Researcher: The target is a cupin from Mycobacterium, with this sequence: MLYASRSLPSISAGGGRLADLLDLVVAPGALRWAAIEYAPGAEFAMHHTDTVDFDVVLSGSVDLILDDGAHRLAVGDGVVITGVDHAWLAGPQGCRLSVLTIGASPPDA

The starting antibody Fv is: VH: EVQLLESGGGLVQPGGSLRLSCAASGFTFSKFAMSWVRQAPGKGLEWVSAIRYDGLKTYYADSVKGRFTISRDNSKNTLYLQMNSLRAEDTAVYYCARTPFFRISGERLWGRGTLVTVSS VL: QSVLTQPPSVSAAPGQKVTISCSGSSSNIGSDKVSWYQQLPGTAPKLLIYDNSKRASGIPDRFSGSKSGTSATLGITGLQTGDEADYYCGTWDSSTDEEVFGGGTKLTVL

Predicted structure:
Amino acid sequence: MLYASRSLPSISAGGGRLADLLDLVVAPGALRWAAIEYAPGAEFAMHHTDTVDFDVVLSGSVDLILDDGAHRLAVGDGVVITGVDHAWLAGPQGCRLSVLTIGASPPDA
Amino acid sequence: EVQLLESGGGLVQPGGSLRLSCAASGFTFSKFAMSWVRQAPGKGLEWVSAIRYDGLKTYYADSVKGRFTISRDNSKNTLYLQMNSLRAEDTAVYYCARTPFFRISGERLWGRGTLVTVSS
Amino acid sequence: QSVLTQPPSVSAAPGQKVTISCSGSSSNIGSDKVSWYQQLPGTAPKLLIYDNSKRASGIPDRFSGSKSGTSATLGITGLQTGDEADYYCGTWDSSTDEEVFGGGTKLTVL
């Protein structure tokens, strides 16, 4: 994990704490930035989160699966996932992603 | 318009073989998982097999394992089901179906079906 | 025997509401997303609801879906005679690595 906040980001007055950086829950307006590795061929089922995610492929490749099918992402490709349903399939060499997650409110019913 | 058109059904004797095809059009076939679902006359839906968009992972119902082989040719936009050692209980309408990922997520498109009759 | 349990039939008058239940287990409905299909007489199945509660393209909002625990429910309001059909639930079963369906529910609009 590279950065996290429990609320809207602000300039820190003091040092950070590792426990705050390990929190995986991202409330609306908060953010988390992490590097994540996926094993070769790893599958992650279709899901959504109440977040806006900025993902960049750092190494390897991954297929992003959306309602319109599979989309290959290679090193240097980025995507913004705005809370839509998606699945992942890591390529034959696995992948490493930079993942910036910003908490968002779900759309009104 | 998105279409799935099954073919290859017909009458076959027990122990025989048949190959079903499903021609896809109106979408990028290689981006989607495919499956076969069958329906015996007067009965409900029964899942048969699924194949991942890249063709590298397949799943089979226990009732057809070792007898049926699902495959796809992404260059021809075609899904196949090779059915061997056919039994009377394999008599059904066979539908091909498309999903974004084979494990039951996203919108599913169904074909029109092709009838397979296994009878002496 | 179907892995998912549905009532074999339901009926109601035009304009009324019905619900159709689908009971499963922790390895299927409890852990995976549920879809609902309509099959009009003599036709292929048509997707109504996917991902537990999302309506497929072109499906009117009088069709709804929900899931709680190991059970799912299809709701149909404002019943029309054209809604007479068989209705199936379906999901993935992670213990067997298979898709599983309910046995189907025949809806009669009286």
């Amino acid at each position: 994990m590279l950065y996290a906040s429990r609320s809207l980001p602000s300039i820190s007055a003091g040092g950070g704490r590792l426990a705050d950086l390990l929190d995986l829950v991202v409330a609306p307006g908060a953010l988390r930035w992490a590097a994540i590795e996926y094993a070769p061929g790893a599958e992650f089922a279709m899901h959504h989160t109440d977040t806006v995610d900025f993902d960049v492929v750092l190494s390897g490749s991954v297929d992003l699966i959306l309602d319109d099918g599979a989309h290959r992402l290679a090193v240097g490709d980025g995507v913004v996932i705005t809370g839509v349903d998606h699945a992942w399939l890591a390529g034959p060499q696995g992948c490493r992603l930079s993942v910036l997650t910003i908490g968002a409110s779900p759309p009104d019913a | 318009e998105v279409q799935l058109l099954e073919s290859g059904g017909g009458l076959v004797q027990p122990g025989g073989s048949l190959r079903l095809s499903c021609a896809a059009s109106g979408f990028t076939f290689s981006k989607f998982a495919m499956s076969w679902v069958r329906q015996a006359p007067g009965k409900g839906l029964e899942w048969v097999s699924a194949i991942r968009y890249d063709g590298l992972k397949t799943y089979y119902a226990d009732s057809v394992k070792g007898r049926f082989t699902i495959s796809r040719d992404n260059s021809k936009n075609t899904l196949y089901l090779q059915m061997n050692s056919l039994r009377a209980e394999d008599t059904a309408v066979y539908y091909c179906a498309r999903t974004p990922f084979f494990r039951i997520s996203g919108e599913r498109l169904w074909g029109r079906g092709t009838l397979v009759t296994v009878s002496s | 025997q179907s892995v998912l349990t549905q009532p074999p039939s339901v009926s109601a008058a035009p304009g009324q509401k019905v619900t159709i239940s689908c009971s499963g287990s922790s390895s299927n409905i409890g852990s995976d997303k549920v879809s609902w299909y309509q099959q009009l007489p003599g036709t292929a199945p048509k997707l109504l609801i996917y991902d537990n509660s999302k309506r497929a393209s072109g499906i009117p909002d009088r069709f709804s879906g929900s899931k709680s625990g190991t059970s799912a429910t299809l709701g149909i309001t404002g019943l029309q005679t054209g809604d007479e059909a068989d209705y199936y639930c379906g999901t993935w079963d992670s213990s067997t690595d298979e898709e599983v369906f309910g046995g189907g529910t025949k809806l009669t609009v009286l």

Modeller: Every structure and outcome here comes from computer prediction, and none from measurement.

Researcher: Numbering each chain sequentially, round one is VH G106T, in CDR-H3. The starting design has no reliable placement on the target, so the glycine has no known partner. What happens?

Modeller: Predicted binding is weaker, and the starting design remains the incumbent. The variant cannot be placed reliably either, so there are no contacts to explain why.

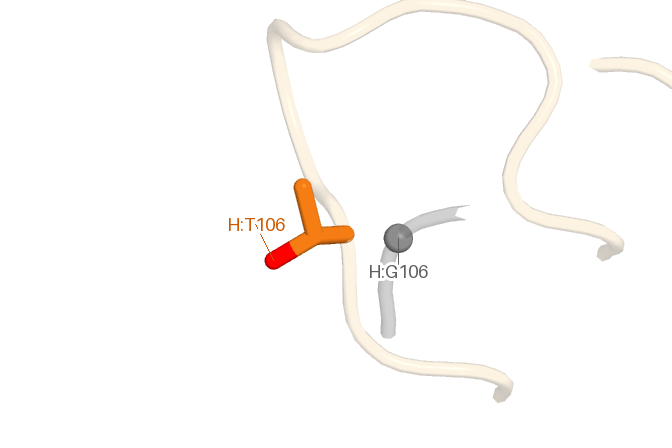
VH G106T, with the old binder laid onto the new pose and no target residue near enough to draw; close-ups show old side chains in gray, new ones in orange and target residues in blue. Dashes in these pictures mark polar contacts in a single prediction; a bond that most other predictions lack is treated as absent in the text.

Researcher: Round two makes two CDR-H3 substitutions, VH F101Y and I104Y, again at positions with no known contacts.

Modeller: The pair comes out ahead in the prediction and becomes the incumbent, with a well-defined pose. VH Y101 hydrogen-bonds to the target's E43 and packs against it, along with A45, M46, I65 and A87. VH Y104 rests on the target's M46 and hydrogen-bonds to D67 and D85. Tyrosine probably suits this mixed surface because its ring covers nonpolar side chains while its hydroxyl reaches carboxylates. Neither substitution can be credited alone.

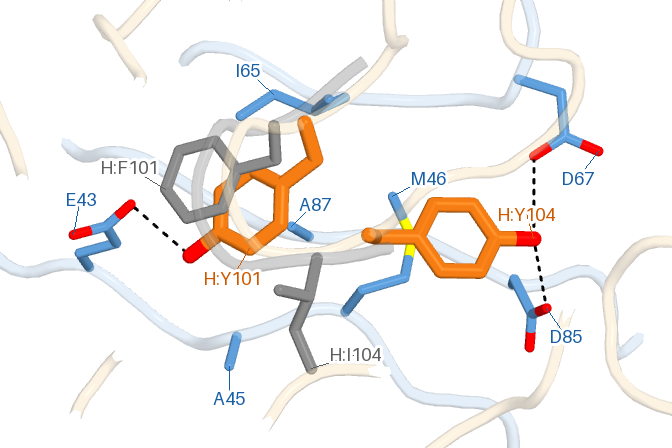
VH F101Y and I104Y with target residues E43, A45, M46, I65, D67, D85 and A87.

Researcher: Round three combines VH R52L with Y104W. R52, in CDR-H2, forms a salt bridge with the target's E43 and lies against L89, while Y104 has the contacts you just described.

Modeller: Predicted affinity is far lower, and the pose becomes uncertain. Leucine cannot form the salt bridge, and tryptophan is bulkier and lacks the hydroxyl, so either could be responsible. Both are discarded.

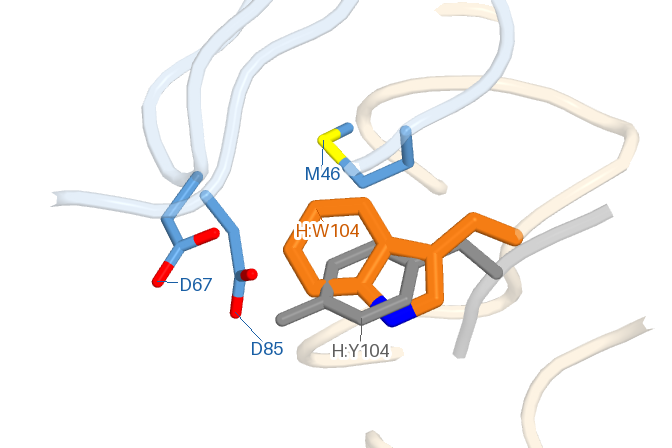
VH Y104W with target residues M46, D67 and D85.

Researcher: Round four is VH Y53I with VL K33R. Y53, in CDR-H2, hydrogen-bonds to the target's D63 and packs against D63, I65, A70 and L89. K33, in CDR-L1, makes a salt bridge with the target's D85.

Modeller: This one falls behind in the prediction, with no trustworthy pose, and the incumbent stays. Arginine keeps the positive charge, whereas isoleucine gives up both ring and hydroxyl. That makes VH Y53I the likelier cause, though this round cannot separate them.

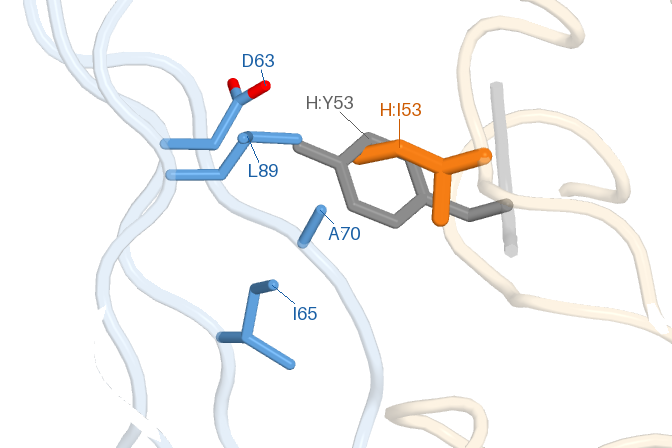
VH Y53I with target residues D63, I65, A70 and L89.

Researcher: Round five tries VH P100T and Y101N in CDR-H3. The proline sits against the target's D67, and the tyrosine spans the patch around E43, M46 and I65.

Modeller: Predicted binding weakens and the placement is again unreliable, so neither is kept. Asparagine can hydrogen-bond but covers much less surface than tyrosine, and losing proline may loosen the loop. Either could account for the result.

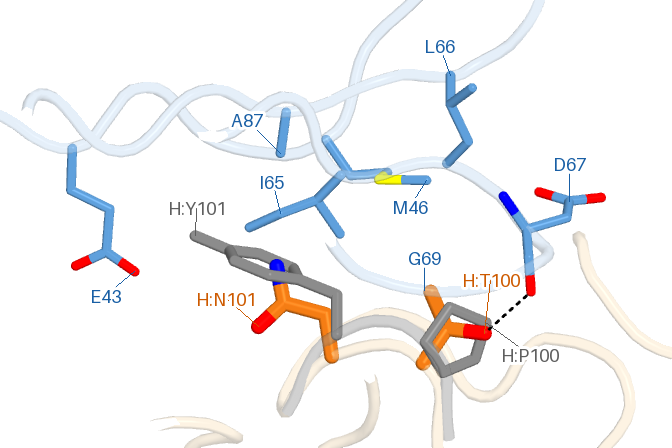
VH Y101N and P100T with target residues E43, M46, I65, L66, D67, G69 and A87.

Researcher: Round six returns to VH G106T, now on the incumbent with the two added tyrosines. Here the glycine makes no consistent contact with the target.

Modeller: Predicted affinity is essentially unchanged, and the incumbent keeps its glycine. VH T106 gains a hydrogen bond to the target's D67, but VH Y104 loses its own bond to that residue. It looks like one donor replacing another for no net gain.

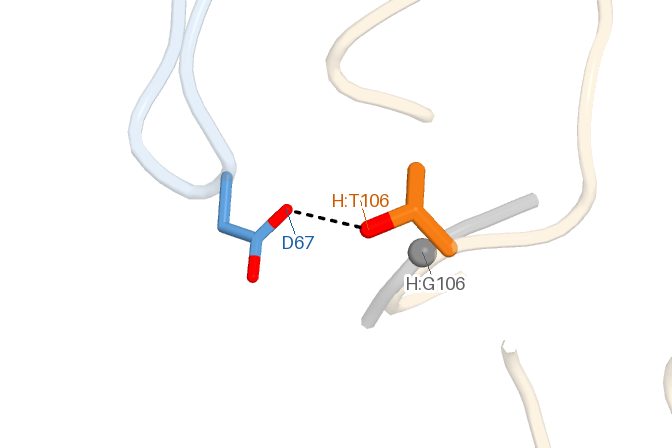
VH G106T with target residue D67.

Researcher: Round seven takes VH Y53I by itself, replacing the tyrosine that meets the target's D63, I65, A70 and L89.

Modeller: Predicted binding is much weaker, no dependable pose remains, and the substitution is rejected. This time the loss belongs to position 53 alone. Hydrophobicity is apparently not enough: the site seems to need a broad ring across the target's strand residues, a hydroxyl for D63, or both.

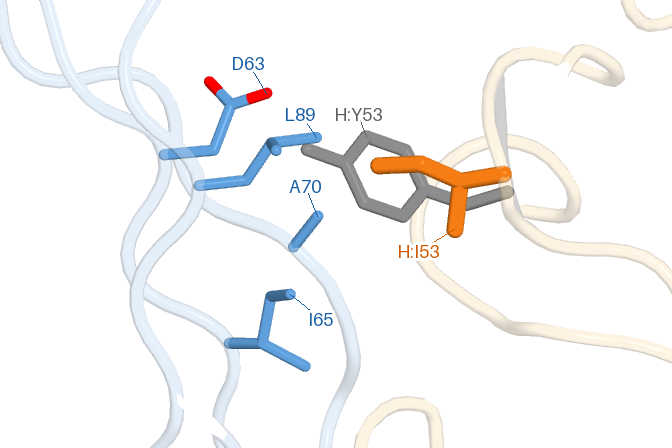
VH Y53I, the variant laid onto the earlier design's pose, with target residues D63, I65, A70 and L89.

Researcher: Round eight pairs VH E107K with VL K33R. E107, in CDR-H3, has no stable partner on the target, and K33 has its salt bridge to D85.

Modeller: Predicted affinity is higher, and both enter the incumbent. VH K107 lies against the target's D67. VL R33 keeps the bridge to D85, packs against M46 and hydrogen-bonds to the M46 backbone, while VH Y104 now packs against D85 too. Swapping an acid for a base plausibly suits these acidic loops, and arginine offers more hydrogen-bond donors than lysine. How the gain divides between them is unknown.

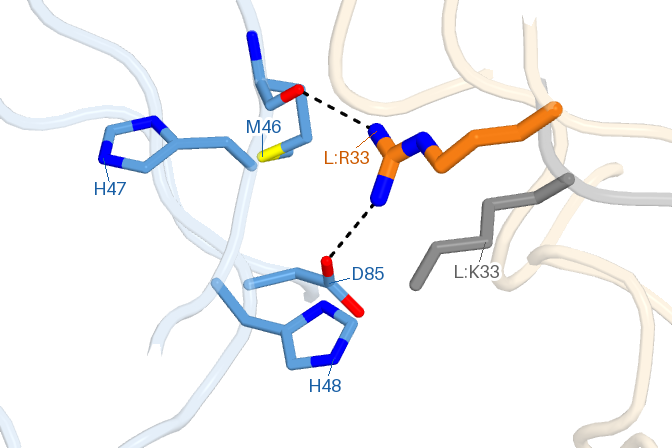
VL K33R with target residues M46, H47, H48 and D85.

Researcher: Round nine is VL D51K, in CDR-L2. The aspartate sits close to the target's D85, which is also negative.

Modeller: The variant comes out ahead in the prediction and takes over as incumbent. VL K51 forms a salt bridge with the target's D67 and packs against D85, so a repulsion has probably become an attraction. The gain comes despite three losses: VH K107 leaves D67, VL R33 loses its bond to the M46 backbone, and VL K54 loses a salt bridge to D85.

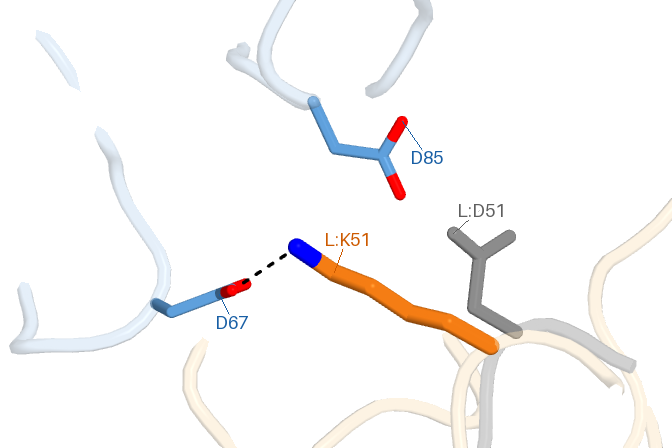
VL D51K, the old binder laid onto the new pose, with target residues D67 and D85.

Researcher: Round ten is VH K57Y plus P100F. K57, in CDR-H2, only grazes the target's E43, and P100 rests on D67.

Modeller: Predicted binding is far weaker, so the incumbent stands. VH Y57 finds no lasting contact. VH F100 reaches the target's M46, L66 and D67, but other VH residues lose packing: K31 against A70, Y101 against A45, and Y104 against D85. The large ring may displace its neighbours, although position 57 could share the blame.

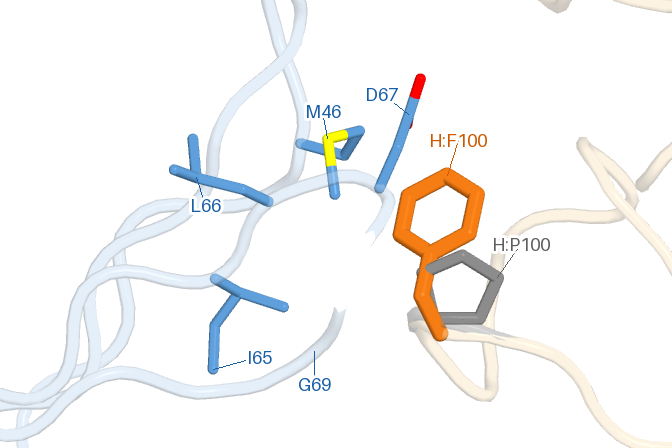
VH P100F with target residues M46, I65, L66, D67 and G69.

Researcher: Round eleven changes only that lysine at the edge of the target's E43, with VH K57W.

Modeller: It finishes behind in the prediction and is dropped. The tryptophan settles on nothing, and VH K31 again loses its packing against the target's A70. Both aromatics tried here remove a positive charge near E43 without adding a contact, which may be the cost.

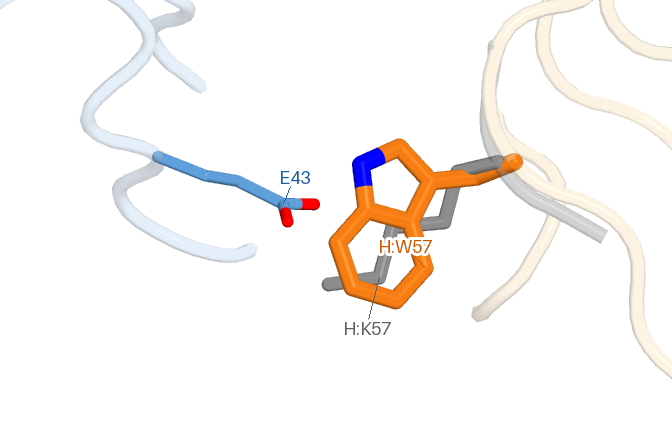
VH K57W with target residue E43.

Researcher: Round twelve is VH Y53K and P100E. The tyrosine covers the target's patch around D63 and I65, and the proline touches D67.

Modeller: Predicted affinity drops steeply, the pose is no longer credible, and neither is kept. Lysine might in principle pair with the target's D63, but it cannot supply the flat ring. Glutamate would put a negative charge beside the target's D67. Both are plausible causes.

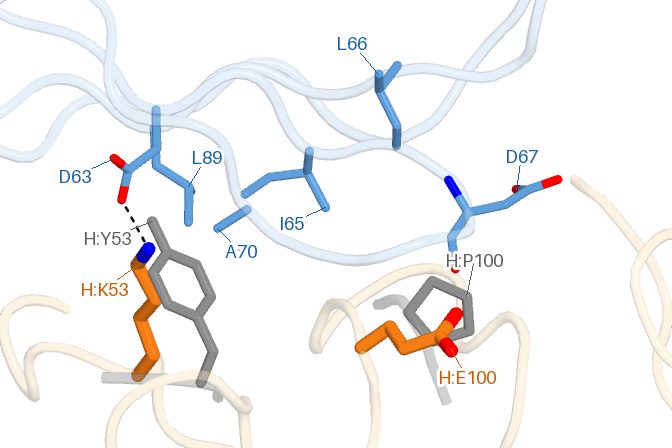
VH Y53K and P100E with target residues D63, I65, L66, D67, A70 and L89.

Researcher: Round thirteen combines VH F32Y and P100L. F32, in CDR-H1, lies on the target's D68 and G69, beside the proline's partner D67.

Modeller: The pair lands far behind in the prediction and is set aside. VH Y32 keeps its packing and adds a hydrogen bond to the target's D68 backbone. VH L100 touches M46, I65, L66 and D67, and VL K51 gains a salt bridge to D85. However, VH Y101 stops packing against E43, A45 and M46. I suspect proline holds CDR-H3 in the shape Y101 needs, since every variant replacing it does worse, though it is never replaced alone.

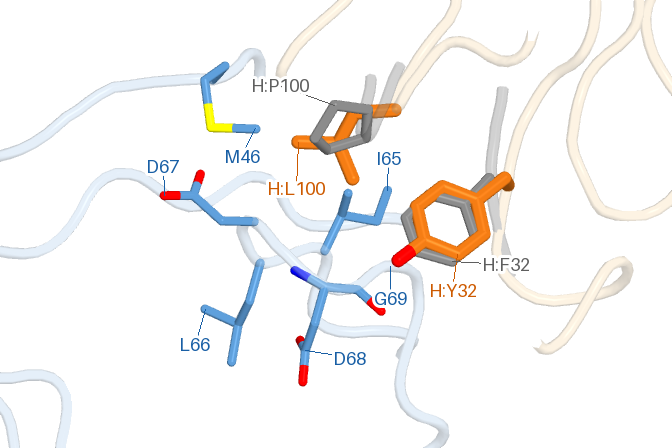
VH P100L and F32Y with target residues M46, I65, L66, D67, D68 and G69.

Researcher: Round fourteen is VH D54I, in CDR-H2. The aspartate just brushes the target's L89.

Modeller: Predicted binding is much weaker, and the aspartate stays. The isoleucine makes only glancing contact with the target's D63, R72 and L89. Elsewhere, VH Y104 gains a hydrogen bond to D67 and VL K51 a salt bridge to D85, so the contacts do not explain the loss. The aspartate may support the CDR-H2 turn, but that is conjecture.

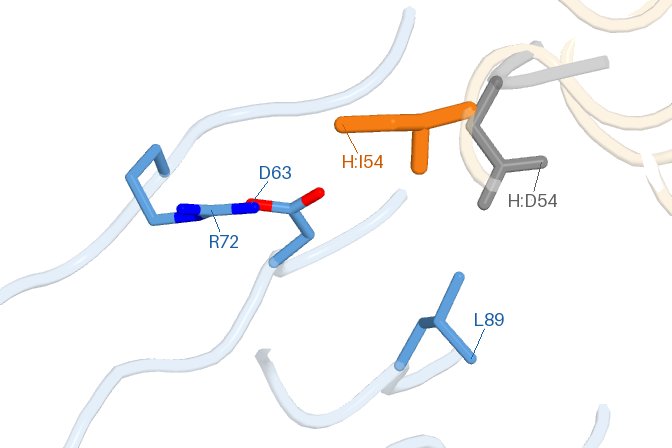
VH D54I with target residues D63, R72 and L89.

Researcher: Round fifteen is VH F102Y, in CDR-H3, where the phenylalanine packs against the target's E43.

Modeller: Predicted binding is stronger, making this the incumbent. VH Y102 keeps the packing and adds a hydrogen bond to E43, and VH R52 now packs against E43 as well. The hydroxyl probably helps because it satisfies a nearby carboxylate while leaving the ring's contact intact.

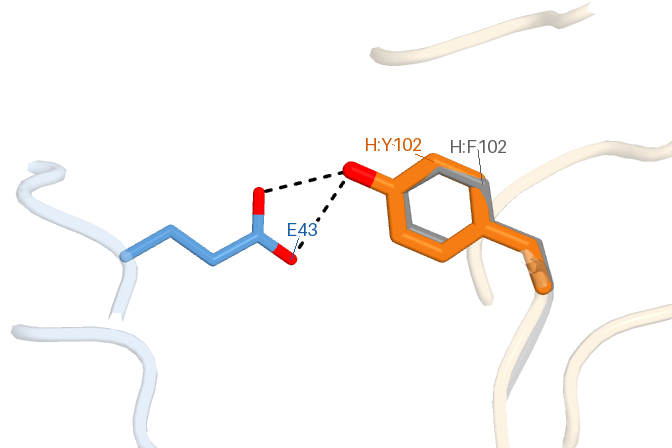
VH F102Y with target residue E43.

Researcher: Which design is best overall?

Modeller: That one, with predicted binding far stronger than at the start and a confidently modelled interface. It carries VH F101Y, F102Y, I104Y and E107K, plus VL K33R and D51K.

Its sequence is: VH: EVQLLESGGGLVQPGGSLRLSCAASGFTFSKFAMSWVRQAPGKGLEWVSAIRYDGLKTYYADSVKGRFTISRDNSKNTLYLQMNSLRAEDTAVYYCARTPYYRYSGKRLWGRGTLVTVSS VL: QSVLTQPPSVSAAPGQKVTISCSGSSSNIGSDRVSWYQQLPGTAPKLLIYKNSKRASGIPDRFSGSKSGTSATLGITGLQTGDEADYYCGTWDSSTDEEVFGGGTKLTVL

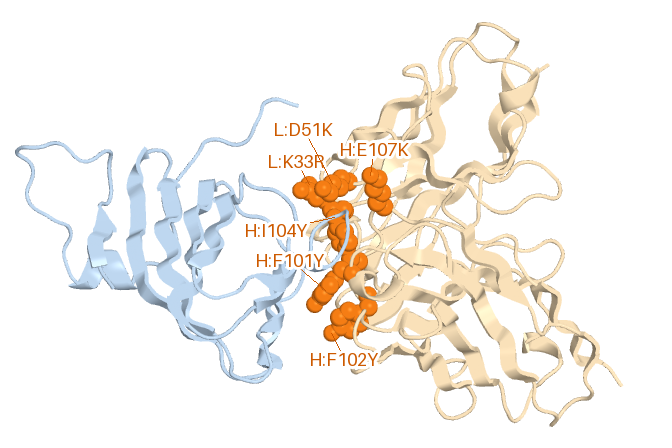
The whole final complex, with the target in pale blue, the binder in pale orange and side chains that differ from the start as orange spheres.

Researcher: What does this target want from a binder?

Modeller: The predictions favor tyrosines and positive charges against a surface that mixes acids with nonpolar patches. The target's E43 takes a salt bridge from VH R52 and hydrogen bonds from VH Y101 and Y102, with Y101 also covering A45, M46, I65 and A87. VH Y53 serves the patch of D63, I65, A70 and L89, and VH Y104 links M46 to D85. The acidic loop residues D67 and D85 suit the basic side chains of VL K51 and R33. VH K31 and F32 lie along the target's D68 to A70, with K31 making a backbone hydrogen bond to A70.

The predictions argue against acids facing D67 or D85, against losing the tyrosine at VH 53, and against large hydrophobic replacements at the marginal positions VH 54 and 57. They also favor keeping VH P100, though less directly. An added contact deserves little trust if it only replaces another or comes with a loss of the tyrosines' packing.